Side-chain swaps in a nanobody against a DUF2188 domain-containing protein

The target, a DUF2188 domain-containing protein: MKKKLDDVWTVVYKDHDEEPMAFSYYSKTDAEIAKQTIEKSNGTQLVNEKEEVVGHIHLDWVYLIQGRLIKTD

The starting nanobody (VHH): QVQLQESGGGLVQAGGSLRLSCAASGRTFSIFAMGWFRQAPGKEREFVAAILVGFRKSYDADSVKGRFAISRDNAKNTVYLQMNSLKPEDTAVYYCAATDGARLSYSEEEYDYWGQGTQVTVSS

This is the structural model for those sequences.
């Protein structure tokens, strides 16, 4: 029996100040957890040990996309 | 369910460089941030640097700014600490730490997972 190994689940997202990022998982459940982790970070202020704000996370968008891995040589 | 393994420690002369690695395994997709702490003999463990997993955002303690750089290999679930211009006062056990919380913090209480530590010794 052949497993359907070509399907992947990709979390693609854009932080306001960064280029888009993507991570792919064979497990939809793992991808859903990763997406939630990314979403949970929205609005987080990054502070240093002096409690100075040194950055923040502002998500423009986050998507979970079903894709297919194409095998090549 | 996250395991962290440090490597790359050792003996180095002052002014030298060393690169520490921390490999994460297990349920790594939930990790929000990874970082480095260090503990010198007779001192409390102190924050060195941290990076947000999944973002290109990081910060370092003032004591290492300009000399150390934290980075991440997106393909390997591995975080690196590049340590340049090393001084004898950088001698310590270096610990990798990770959190699945929603806040990047300099405080060790915010980190849920810890490695065993790797010794860095800087001779004069």
């Amino acid at each position: 029996m052949k497993k359907k190994l070509d399907d992947v689940w990709t979390v693609v997202y854009k932080d306001h100040d960064e280029e888009p990022m993507a991570f792919s998982y064979y497990s939809k459940t793992d991808a859903e957890i990763a997406k939630q982790t990314i979403e949970k970070s929205n609005g987080t202020q990054l502070v240093n040990e002096k409690e100075e704000v040194v950055g923040h996370i502002h998500l423009d968008w986050v998507y979970l996309i079903q894709g297919r891995l194409i095998k090549t040589d | 369910q996250v395991q962290l393994q440090e490597s790359g420690g050792g003996l180095v002369q002052a002014g030298g460089s060393l690169r520490l690695s921390c490999a994460a395994s297990g349920r790594t997709f939930s990790i929000f941030a990874m970082g480095w702490f260090r503990q010198a003999p007779g001192k409390e463990r102190e924050f060195v640097a941290a990076i947000l997993v999944g973002f290109r955002k990081s910060y370092d303690a003032d004591s290492v700014k300009g000399r150390f750089a934290i980075s991440r290999d997106n393909a390997k679930n591995t975080v690196y600490l590049q340590m340049n211009s090393l001084k004898p006062e950088d001698t310590a056990v270096y610990y990798c730490a990770a959190t699945d919380g929603a806040r990047l913090s300099y405080s060790e209480e915010e980190y849920d997972y810890w490695g065993q530590g790797t010794q860095v010794t800087v001779s004069s």

Residues are numbered sequentially along each chain, without an antibody numbering scheme. All structures and binding effects here are computed, and none has been measured.

The site spans a target helix running through D30, I33, T37 and S41, neighboring strands bearing Y13, F23, L46 and I57, and a charged loop from N48 to E51. The nanobody's CDR1 lies along the helix, CDR2 covers the strands, and CDR3 reaches from the helix to the loop. Each variant is built on the best design so far, the incumbent, and compared with it.

1. L104→K in CDR3 is predicted to be tolerated, with no real gain, so the starting design remains the incumbent. The leucine rests on target L46, whereas the lysine lies against target V47 and forms a salt bridge with E51. Binder A102 loses its hold on target K40 and T44, which may offset the new charge pair.

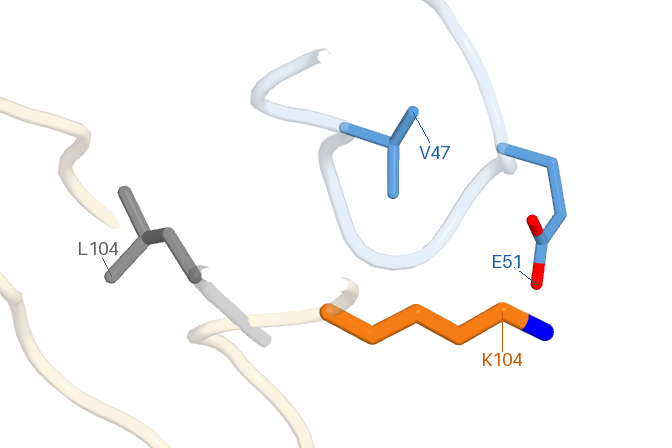
L104→K near target V47 and E51, with the old binder laid onto the new pose; old side chains are gray, new ones orange and target residues blue. Here and below, any dashes link polar atoms that lie close in one sampled model; the text goes by what most predictions agree on, which may be fewer bonds.

2. L52→Q in CDR2 with Y106→F in CDR3 ranks worse and is dropped. Originally, L52 touches target L46 and I57, while Y106 lies along target N48 and E49 and hydrogen-bonds to E51. The variant cannot be placed reliably, so its contacts are unknown. A polar amide among hydrophobic residues and a missing hydroxyl are both plausible costs.

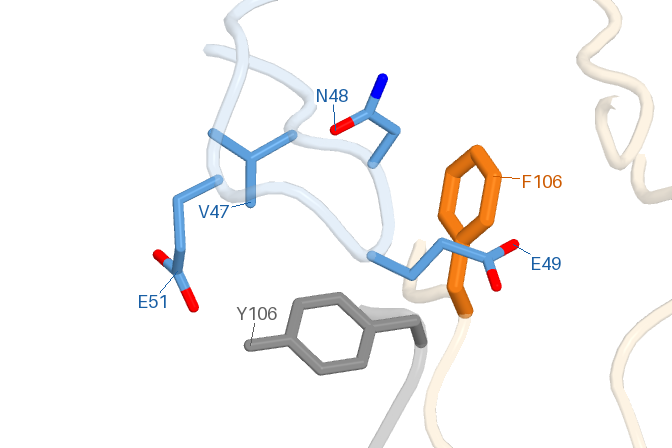
Y106→F with target V47, N48, E49 and E51.

3. F29→P in CDR1 with Y59→F in CDR2 is predicted to be advantageous and becomes the incumbent. Proline keeps the phenylalanine's contacts with target D30 and I33, adds Y25 and A34, and makes a backbone hydrogen bond to T37. Binder R27 also reaches target I33. Without its hydroxyl, residue 59 moves from polar target N48 to hydrophobic L46. Either a closer fit to the helix or that better match could explain the gain.

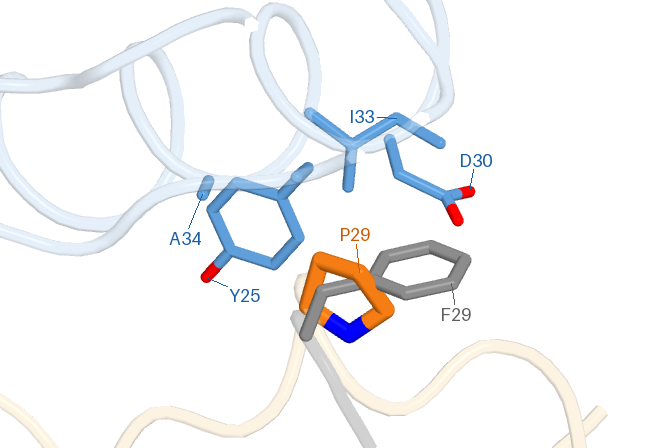
F29→P with target Y25, D30, I33 and A34.

4. L52→I with G54→R, both in CDR2, is computed to be neutral and is not kept. Arginine preserves the glycine's backbone hydrogen bond to target Y13, lies against F23 and I38, and hydrogen-bonds to Y25. However, isoleucine holds target L46 without I57, and binder F55 leaves target S41. Gains and losses may cancel.

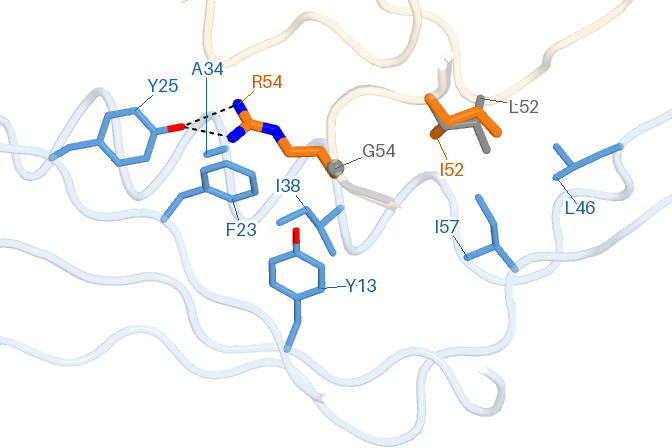
G54→R and L52→I with target Y13, F23, Y25, A34, I38, L46 and I57.

5. On its own, F55→I in CDR2 is expected to reduce affinity and is rejected. The ring spans target Y13, D15, S41, I57 and L59. Isoleucine gains I38 but gives up D15 and I57, and the pose shifts, with binder R27 and P29 losing helix contacts. New contacts from binder F32 and Y106 do not compensate, suggesting that the broad ring helps seat the whole nanobody.

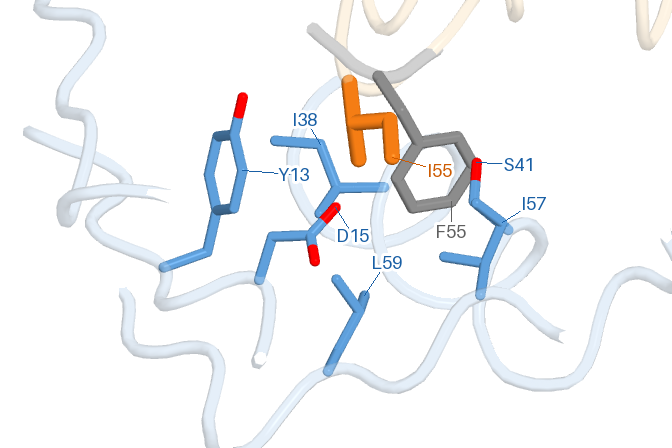
F55→I with target Y13, D15, I38, S41, I57 and L59, the old binder laid onto the new pose.

6. F32→V in CDR1 ranks level with the incumbent, which stays. Phenylalanine meets target S41 and I57, while valine only grazes T37, K40 and S41. Small rearrangements follow, such as binder F55 gaining target I38 and binder F59 losing target L46. The ring at 32 appears dispensable.

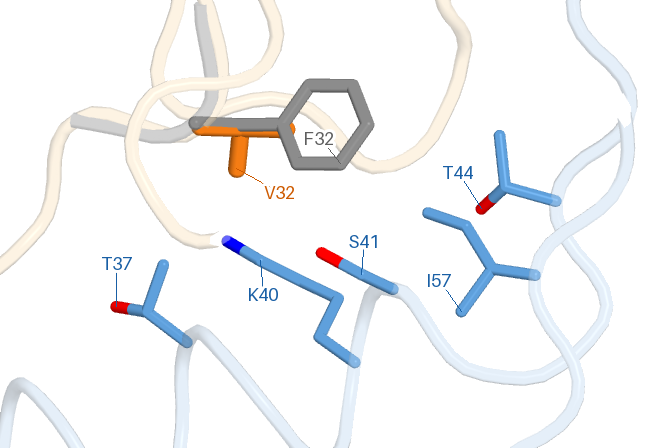
F32→V with target T37, K40, S41, T44 and I57.

7. The CDR3 pair L104→Y and S107→R is computed to be favorable and is carried forward. Residue 104 trades target L46 for V47. The serine has no lasting contact, and the arginine just reaches target E51, where a positive charge should be welcome. Framework D62 also gains a salt bridge with target K50. This variant cannot apportion the credit between the swaps.

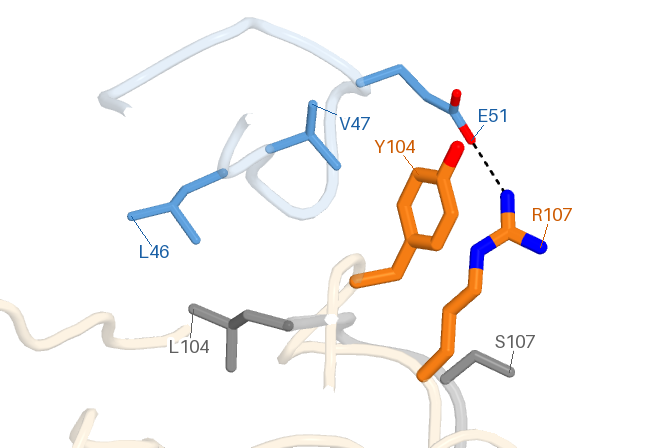
L104→Y and S107→R with target L46, V47 and E51.

8. S30→A in CDR1 with L52→F in CDR2 is predicted to be damaging, so the incumbent stands. Serine and alanine alike only brush target I33 and T37. Phenylalanine at 52 keeps target L46 but loses I57, and binder F59 comes off L46. The larger ring may crowd this patch, although the alanine cannot be cleared of blame.

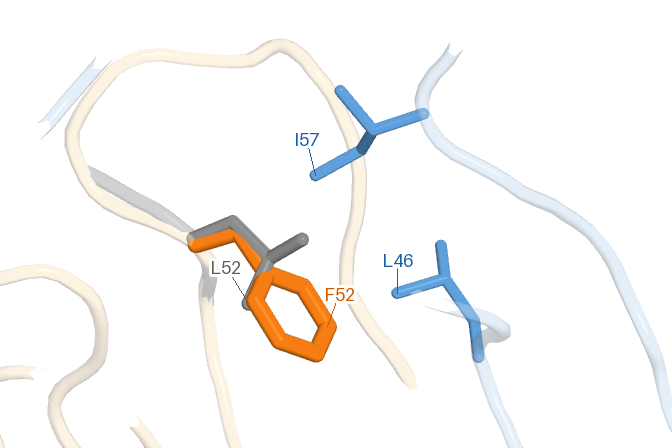
L52→F with target L46 and I57.

9. F55→N in CDR2 with Y106→T in CDR3 ranks far worse and is discarded. Asparagine hydrogen-bonds to target D15 but abandons the ring's contacts with Y13, E18, S41, I57 and L59. Threonine retains target E49, losing V47, N48 and the hydrogen bond to E51. Small polar groups probably cannot replace so much aromatic surface. Variant 5 implicates position 55, but the share due to 106 is unknown.

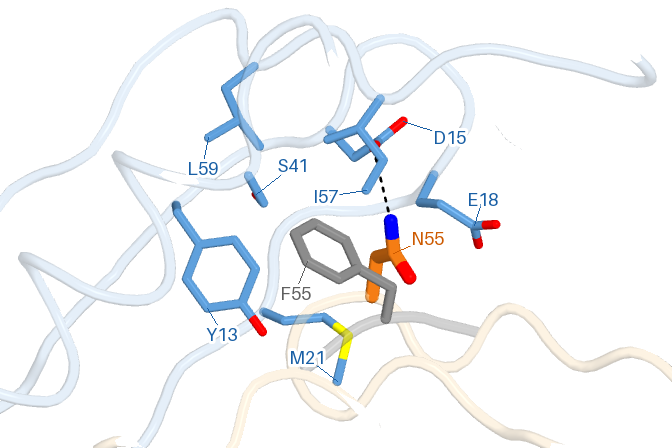
F55→N with target Y13, D15, E18, M21, S41, I57 and L59.

10. F32→G in CDR1, together with the CDR3 reversion Y104→L, is computed to be unfavorable and is not adopted. Glycine gives up target S41 and I57 and merely skims T37, while leucine returns from target V47 to L46. Binder F59 slips from target L46 and V54 to N48. Since valine is tolerated at 32, the cost may lie in removing that side chain entirely, in losing the tyrosine, or both.

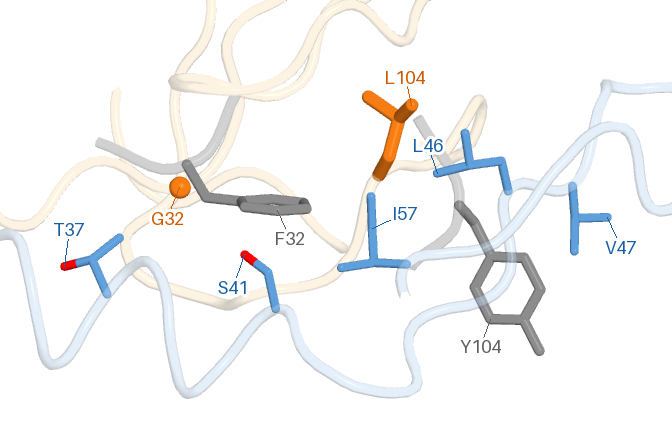
F32→G and Y104→L with target T37, S41, L46, V47 and I57.

11. G54→Y alone, in CDR2, is expected to enhance affinity, giving a new incumbent. The backbone hydrogen bond to target Y13 survives. The added ring nestles among target Y13, F23, A34, T37 and I38, and the side chain hydrogen-bonds to Y25. Tyrosine seems to fill a largely hydrophobic hollow between strands and helix that glycine leaves empty. Binder Y104 also gains a hydrogen bond to the backbone of target V47.

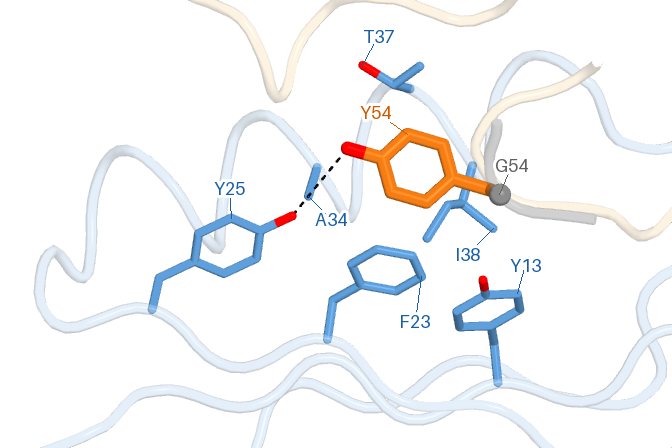
G54→Y with target Y13, F23, Y25, A34, T37 and I38.

12. I31→L in CDR1 with the CDR3 reversion R107→S is predicted to be tolerated, leaving the incumbent in place. Either residue at 31 only grazes target T37. Serine forfeits the salt bridge that R107 makes with target E51 in the incumbent, and binder Y106 replaces Y104 against target V47. That salt bridge seems to contribute little, perhaps because water competes for it.

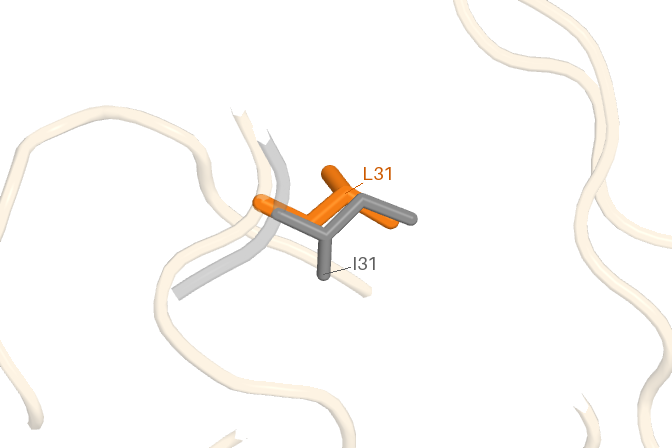
I31→L, with no target residue near enough to draw.

13. With F32→M in CDR1, the ranking is essentially unchanged, and the phenylalanine is retained. Methionine keeps target T37 and S41 but not I57, which binder F55 still covers. As with valine, a nonaromatic hydrophobic side chain appears sufficient here.

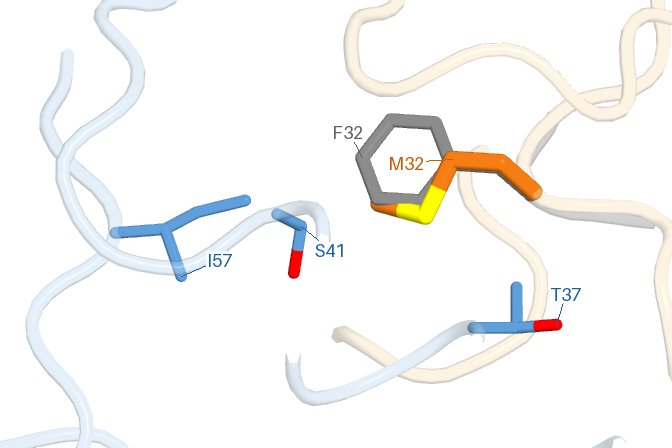
F32→M with target T37, S41 and I57.

14. Y54→E in CDR2 is predicted to be severely damaging and is rejected. Glutamate keeps the backbone hydrogen bond to target Y13 and still meets F23 and I38. It loses the ring's contacts with Y13, A34 and T37 and the hydrogen bond to Y25, while binder R56 lets go of target E18. Burying a carboxylate near an already acidic surface is probably costly. The arginine in variant 4 suggests that positive charge is more easily accommodated.

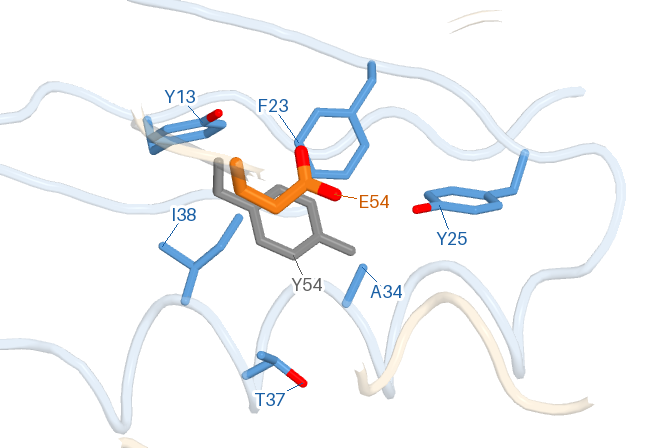
Y54→E with target Y13, F23, Y25, A34, T37 and I38.

15. F32→L in CDR1 with Y54→P in CDR2 ranks much worse and is set aside. Leucine keeps only target S41. Proline holds target Y13 and I38 but vacates F23, Y25, A34 and T37, and binder R56 and K57 lose target E18 and L46, respectively. Because 32 accepts valine and methionine, the proline is the likelier cause, leaving the hollow underfilled and perhaps straining the loop.

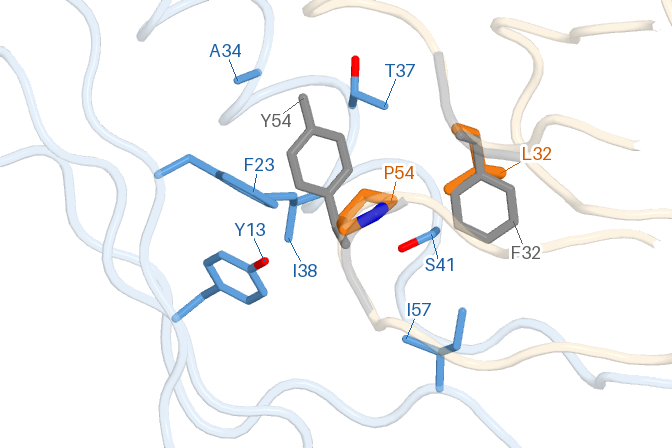
Y54→P and F32→L with target Y13, F23, A34, T37, I38, S41 and I57.

16. The CDR2 pair L52→P and Y54→D is expected to reduce affinity sharply, and the incumbent holds. Proline loses the leucine's contact with target L46. Aspartate touches only target Y13, without even the backbone hydrogen bond, and binder F59 leaves target L46 and V54. The result echoes glutamate at 54, though proline may also distort the loop.

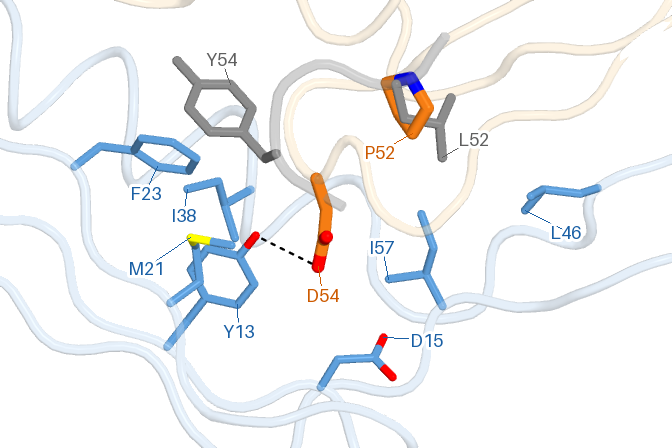
Y54→D and L52→P with target Y13, D15, M21, F23, I38, L46 and I57.

17. L52→T in CDR2 with G101→N in CDR3 is computed to be neutral and is not taken up. Threonine only brushes target L46, and asparagine loses the glycine's faint contact with target K40. Binder F32 moves onto target L46, and binder R103 forms a backbone hydrogen bond with target V47. Neighbors may therefore compensate for a smaller residue at 52.

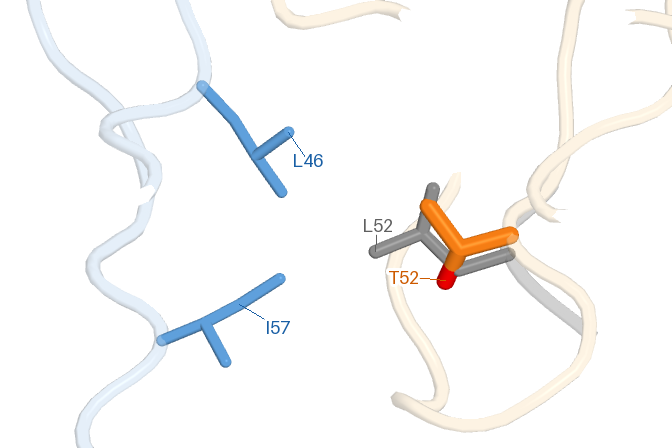
L52→T with target L46 and I57.

18. I31→Y in CDR1 with R56→N in CDR2 is predicted to be damaging and is dropped. Residue 31 still only skims target T37. Arginine lies against target E18 and M21, with a backbone hydrogen bond to E18, whereas asparagine makes no lasting contact. Losing a long, positive side chain beside an acidic loop is the more evident explanation, but the swaps are not tested separately.

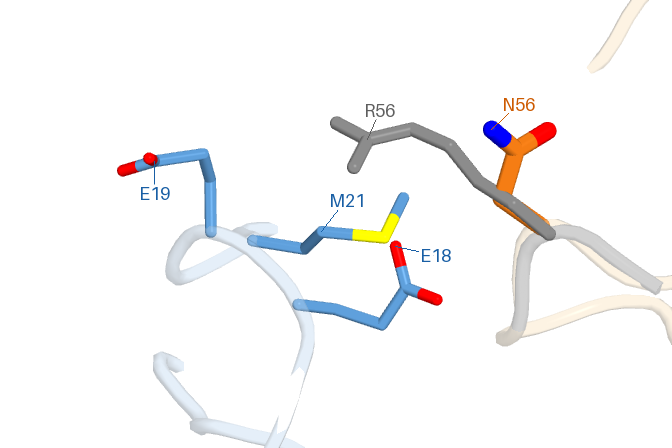
R56→N with target E18, E19 and M21.

The best design overall is variant 11, which carries F29→P, G54→Y, Y59→F, L104→Y and S107→R. It ranks far better than the start, and its interface is predicted with confidence.

Its sequence: QVQLQESGGGLVQAGGSLRLSCAASGRTPSIFAMGWFRQAPGKEREFVAAILVYFRKSFDADSVKGRFAISRDNAKNTVYLQMNSLKPEDTAVYYCAATDGARYSYREEEYDYWGQGTQVTVSS

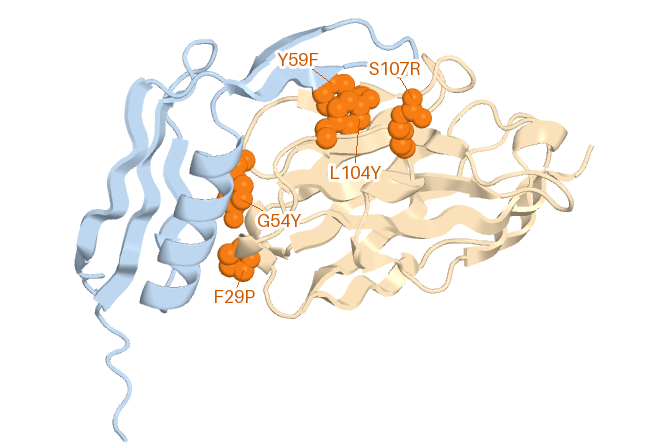
The final complex, with the target pale blue, the binder pale orange and side chains that differ from the start shown as orange spheres.

The predictions favor a binder centered on aromatic residues in CDR2, where single swaps give the clearest evidence. Position 54 does best with tyrosine, filling the hollow lined by target Y13, F23, A34 and I38 and hydrogen-bonding to Y25. Position 55 does best with phenylalanine across target Y13, I57 and L59.

Around this core, paired swaps give weaker support for binder P29 against the helix, F59 on target L46, Y104 on target V47, R56 beside target E18, and Y106 reaching target E51. Binder position 32 accepts several hydrophobic side chains, 52 tolerates leucine, isoleucine or threonine, and the charge at 107 looks optional.

The predictions argue against acidic residues or proline at 54 and smaller side chains at 55. Less certainly, they disfavor glutamine, phenylalanine or proline at 52, glycine at 32, and shortening R56. Overall, they reward filling the target's hydrophobic recesses more reliably than adding salt bridges at its rim.